Binder design review: 4a-hydroxytetrahydrobiopterin dehydratase

The target is 4a-hydroxytetrahydrobiopterin dehydratase from Chromatiaceae, or possibly one domain of it. The design is a helical minibinder of 87 residues.

Target sequence: MNQSDWRERNRPARLERRLNFADYDHTRDFLEDMAGVSERLGYYPDISFGRTHVSITIHAEDGAECVDPARRALAGEVDALLARSQGASS

Starting design: SEFAEIIRQEVERGKRVIREDRHLISPEELAHVEEFIRVGEKFLREHEAARGDEEKQREIEDEYADFLALTFLKMIAVIFKVKQRKQ

The site on the target combines a helical face, from Tyr24 to Glu39, with strand and loop residues from Tyr44 to Arg51. It offers nonpolar side chains (Leu31, Met34, Ala35, Ile47, Phe49) alongside charged ones (Arg28, Glu32, Glu39, Asp46, Arg51). The binder meets it with its first and third helices. All structures and outcomes here are computed predictions, not laboratory measurements.

Step 1. Mutating isoleucine 6 to methionine and leucine 73 to tyrosine is predicted to be neutral. On the first helix, Met6 trades the target's Arg51 for Phe49. On the third, Tyr73 keeps the leucine's partners and adds hydrogen bonds to the target's Ser38 and nearby backbone. The pair brings no net gain, so the starting design remains the running best.

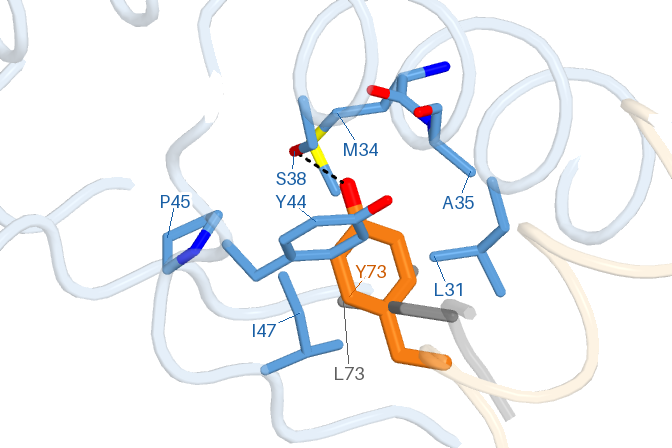
Leucine 73 (gray) to tyrosine (orange), with target residues including Met34, Ala35 and Ser38 in blue. Throughout, dashed lines are the polar contacts of just the one model drawn; the text goes by what most predictions agree on, which may be fewer bonds.

Step 2. Changing glutamate 10 to arginine is predicted to diminish binding. This first-helix position gives up its hydrogen bond to the target's Tyr24 and forms a salt bridge with Glu32 in a different pose. The new charge pair apparently does not make up for the original arrangement.

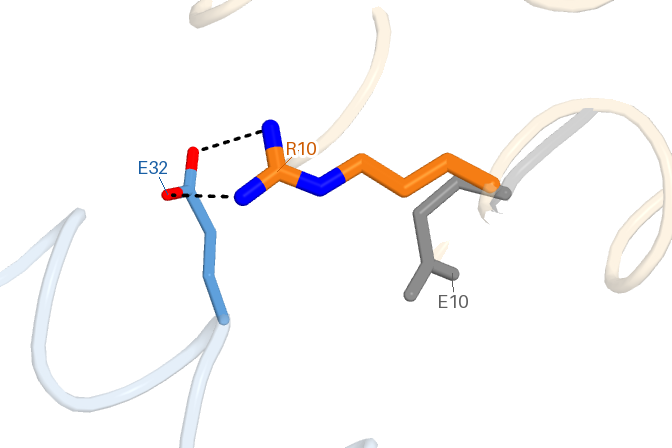
Glutamate 10 to arginine near target Glu32, with the old binder laid onto the new pose.

Step 3. The mutation of glutamate 10 to aspartate is predicted to be strongly deleterious. The binder can no longer be placed reliably. Aspartate keeps the charge but is one carbon shorter, which suggests that reaching the target's Tyr24 matters.

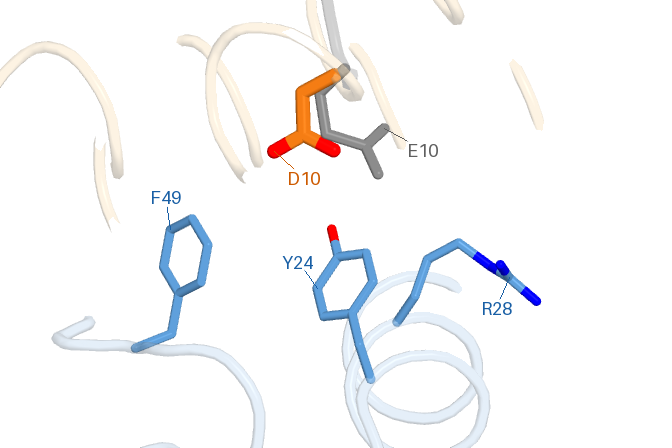
Glutamate 10 to aspartate, laid onto the earlier pose, with target Tyr24, Arg28 and Phe49.

Step 4. Together, aspartate 66 to glutamine and phenylalanine 80 to leucine are predicted to be beneficial. Both sit on the third helix. Gln66 grazes the target's Asp46, Ile47 and Ser48, where aspartate had no lasting contact, and Leu80 brushes Glu32 and Gly36, where phenylalanine rested on Gly36. The binder's Phe3 also gains contact with target Phe49. Removing a negative charge near Asp46 may help, but neither mutation is isolated. Both enter the running best.

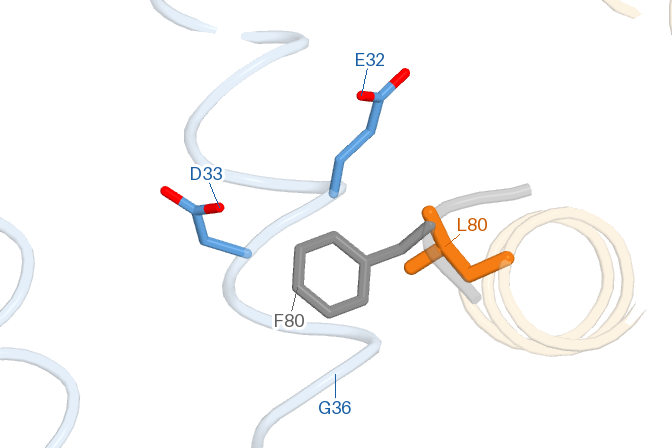
Phenylalanine 80 to leucine, with target Glu32, Asp33 and Gly36.

Step 5. Taking glutamine 66 to lysine is predicted to boost binding. A glancing contact becomes packing and a salt bridge with the target's Asp46, so complementary charge is the likely reason. Lys66 is carried forward.

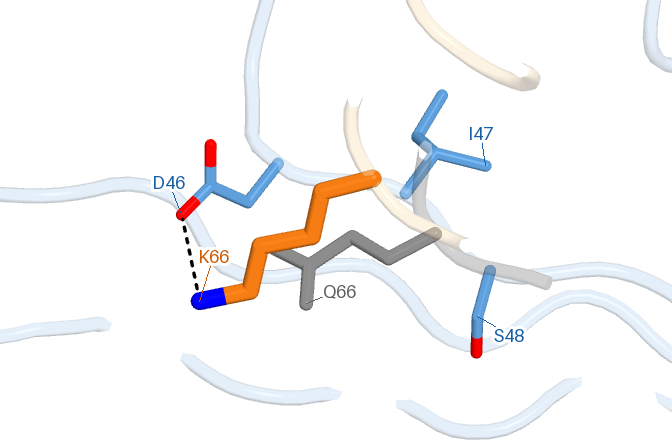
Glutamine 66 to lysine, beside target Asp46, Ile47 and Ser48.

Step 6. Combining lysine 66 to glutamine with leucine 73 to arginine is predicted to diminish binding sharply. No dependable pose emerges. The first mutation removes the charge paired with target Asp46, and the second puts a charge where leucine met target Leu31, Ala35, Tyr44 and Ile47. Both plausibly contribute.

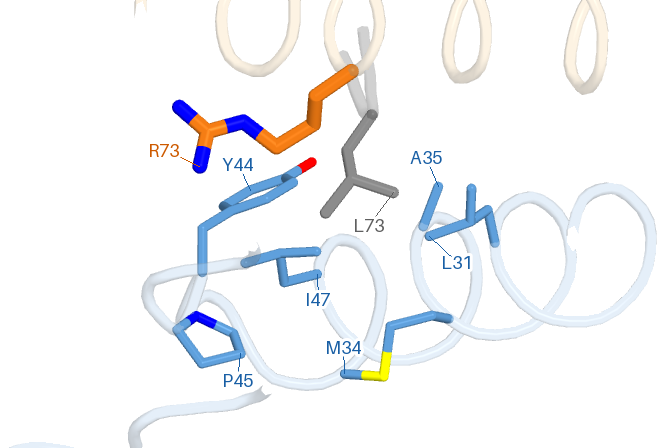
Leucine 73 to arginine, among target Leu31, Ala35, Tyr44 and Ile47.

Step 7. Mutating lysine 81 to histidine is predicted to be deleterious. Near the end of the third helix, a salt bridge with the target's Glu39 fades to a faint contact. Histidine, shorter and mostly uncharged, is probably a poorer partner for the carboxylate.

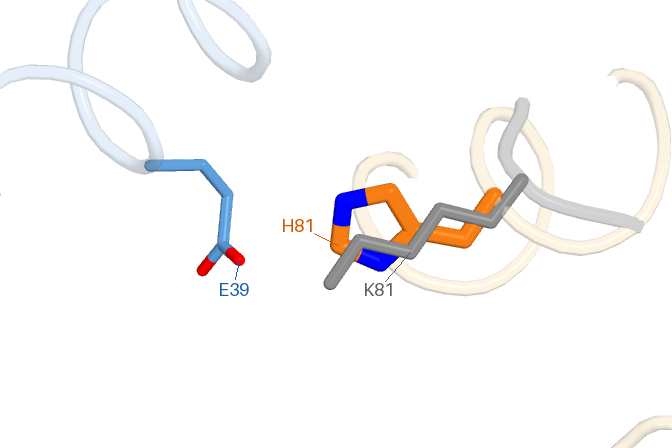
Lysine 81 to histidine, beside target Glu39.

Step 8. The change of leucine 70 to valine is predicted to diminish binding. Leucine lies against the target's Tyr44, whereas valine makes no consistent contact, probably because it cannot reach that far from the third helix.

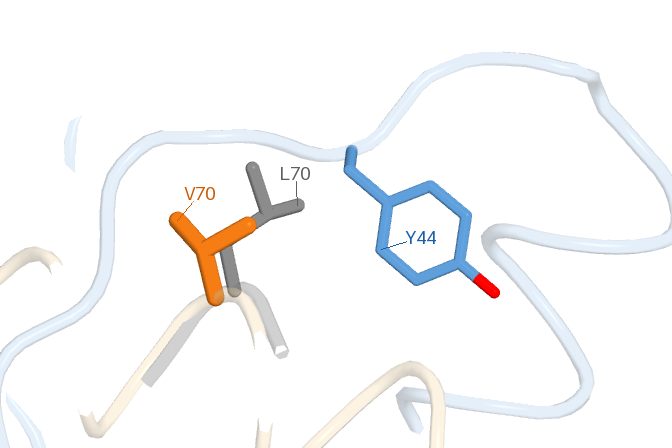
Leucine 70 to valine, with target Tyr44.

Step 9. The change of leucine 70 to tyrosine is predicted to be neutral. Tyrosine preserves the packing against target Tyr44, suggesting that reach matters more here than exact shape. The running best keeps leucine.

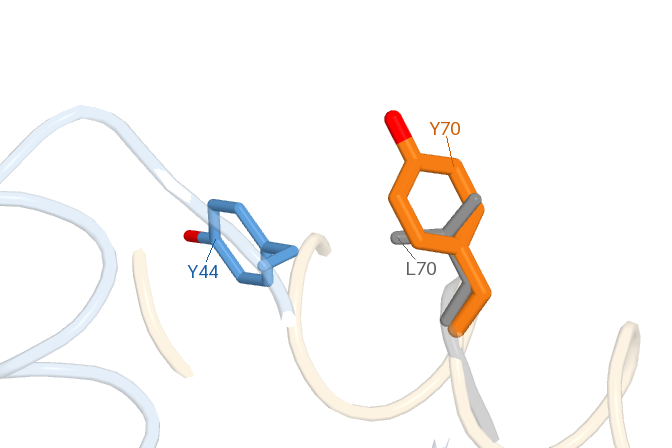
Leucine 70 to tyrosine, with target Tyr44.

Step 10. Mutating isoleucine 6 to phenylalanine is predicted to be strongly deleterious. The ring still meets the target's Tyr24 but exchanges Arg51 for Arg28 and Phe49. Meanwhile the binder's Glu10 loses its hydrogen bond, Lys66 its salt bridge and Leu70 its packing. The extra bulk may shift how both helices sit.

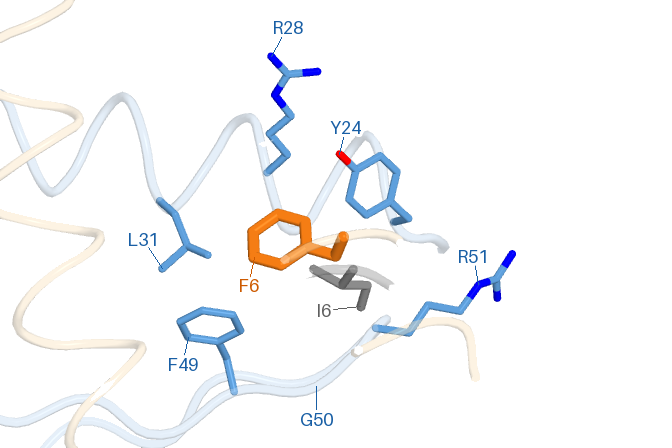
Isoleucine 6 to phenylalanine, near target Tyr24, Arg28, Phe49 and Arg51.

Step 11. Taking leucine 73 to glycine is predicted to diminish binding greatly. Packing against the target's Leu31, Ala35, Tyr44 and Ile47 dwindles to marginal contact with Ala35 and Tyr44. Glycine probably leaves this hydrophobic patch unfilled and may also loosen the helix.

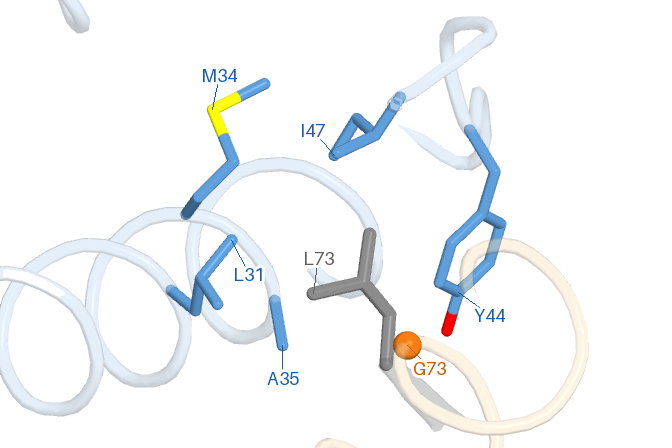
Leucine 73 to glycine, among target Leu31, Ala35, Tyr44 and Ile47.

Step 12. Glutamate 10 to aspartate, now made on the current running best, is predicted to be strongly deleterious. As in step 3, the pose is uncertain. The mutations adopted since then apparently cannot offset shortening the side chain that bonds to target Tyr24.

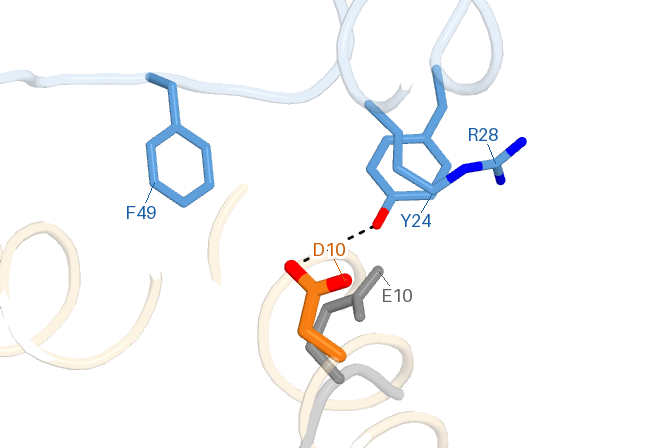
Glutamate 10 to aspartate, near target Tyr24, Arg28 and Phe49.

Step 13. Pairing glutamate 10 to methionine with phenylalanine 72 to tryptophan is predicted to diminish binding severely. The complex has no reliable geometry. Methionine cannot reproduce glutamate's hydrogen bond to target Tyr24, and tryptophan may crowd target Leu31 and Phe49, where Phe72 packs from the third helix. Their effects cannot be separated.

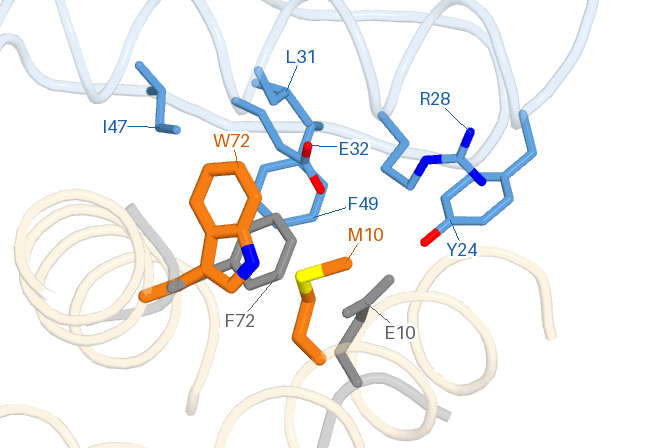
Glutamate 10 to methionine and phenylalanine 72 to tryptophan, with target Tyr24, Leu31 and Phe49.

Step 14. Lysine 66 to alanine and leucine 73 to phenylalanine are jointly predicted to be strongly deleterious. Ala66 loses the salt bridge to target Asp46. Phe73 stays on the target's hydrophobic patch, touching Met34 instead of Leu31, while the binder's Leu70 leaves target Tyr44. Since tyrosine at 73 is tolerated in step 1, the ring alone may not be responsible.

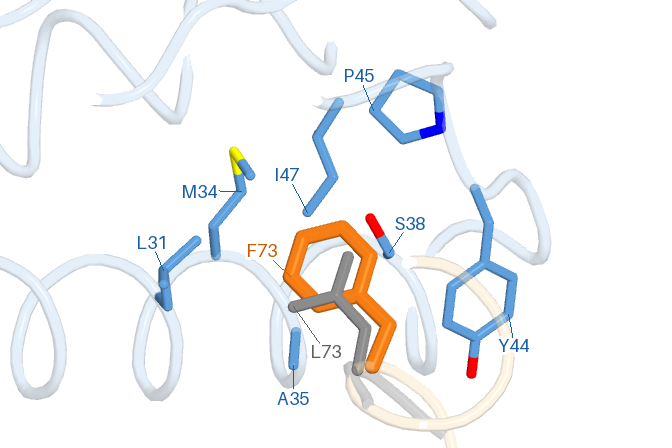
Leucine 73 to phenylalanine, among target Leu31, Met34, Tyr44 and Ile47.

Step 15. Mutating phenylalanine 3 to valine is predicted to be deleterious. At the start of the first helix, the ring leans on the target's Phe49. Valine holds no stable contact and seems too small to span the gap.

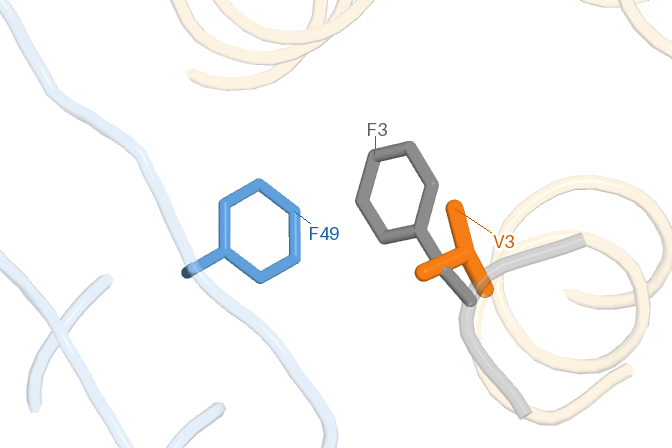
Phenylalanine 3 to valine, with target Phe49.

Step 16. Changing isoleucine 76 to leucine is predicted to boost binding greatly. This third-helix position keeps the target's Glu32 and exchanges Ala35 for Leu31. The binder's Leu73 and Ala77 gain packing on target Met34 and Ala35, respectively, and its Lys83 regains a salt bridge with Glu32. Leucine branches farther from the backbone and suits helices, which may improve the fit. However, the binder's Glu2, Ala69 and Phe72 lose interactions, so the contacts only partly explain the size of the gain. Leu76 joins the running best.

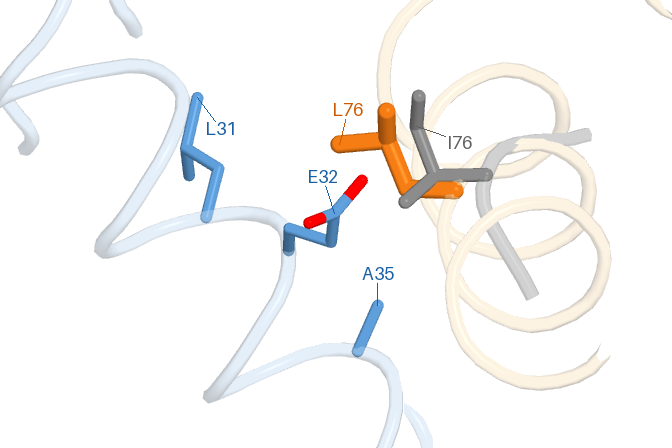
Isoleucine 76 to leucine, beside target Leu31, Glu32 and Ala35.

Step 17. The mutation of leucine 76 to lysine is predicted to diminish binding. Lysine touches the target's Glu32 without forming a salt bridge and loses Leu31, which the binder's Phe72 picks up. Nonpolar packing appears more useful here than an opposite charge.

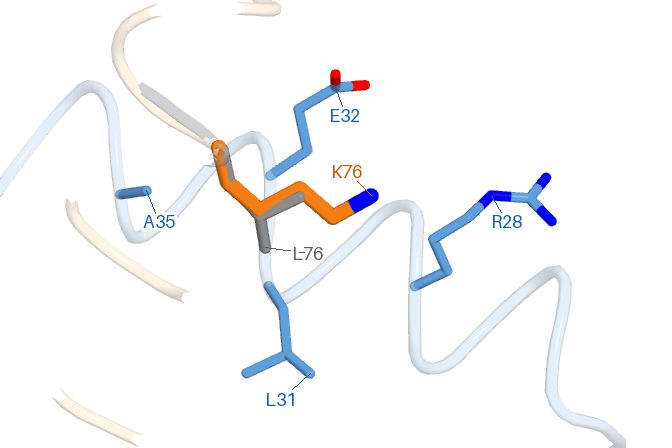
Leucine 76 to lysine, near target Arg28, Leu31, Glu32 and Ala35.

The best design overall comes from step 16 and differs from the start by aspartate 66 to lysine, isoleucine 76 to leucine and phenylalanine 80 to leucine. It is predicted to bind far better than the start, with a confidently modelled interface.

Final design: SEFAEIIRQEVERGKRVIREDRHLISPEELAHVEEFIRVGEKFLREHEAARGDEEKQREIEDEYAKFLALTFLKMLAVILKVKQRKQ

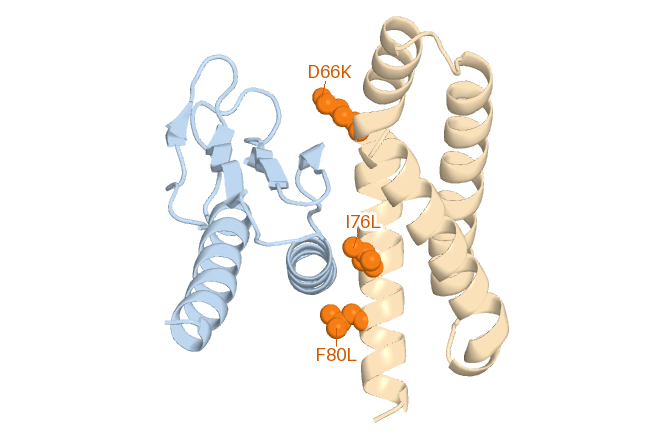
The final complex, with the target pale blue, the binder pale orange and side chains that differ from the start as orange spheres.

For this target, the predictions favor a hydrophobic face on the binder's third helix: Leu73 over target Met34, Ala35, Tyr44 and Ile47, Leu76 against Leu31, and leucine or tyrosine at 70 to reach Tyr44. They favor flanking lysines at 66 and 81, paired with the target's Asp46 and Glu39. On the first helix they favor Glu10 for its hydrogen bond to target Tyr24, a medium-sized nonpolar residue at 6, and Phe3, which joins the binder's Phe72 against target Phe49.

They disfavor aspartate or arginine at binder position 10, phenylalanine at 6, valine at 3 or 70, glycine at 73, lysine at 76 and histidine at 81. Tryptophan at 72 and arginine or phenylalanine at 73 appear only in poorly ranked pairs, so their individual costs remain uncertain, as does the individual benefit of Leu80.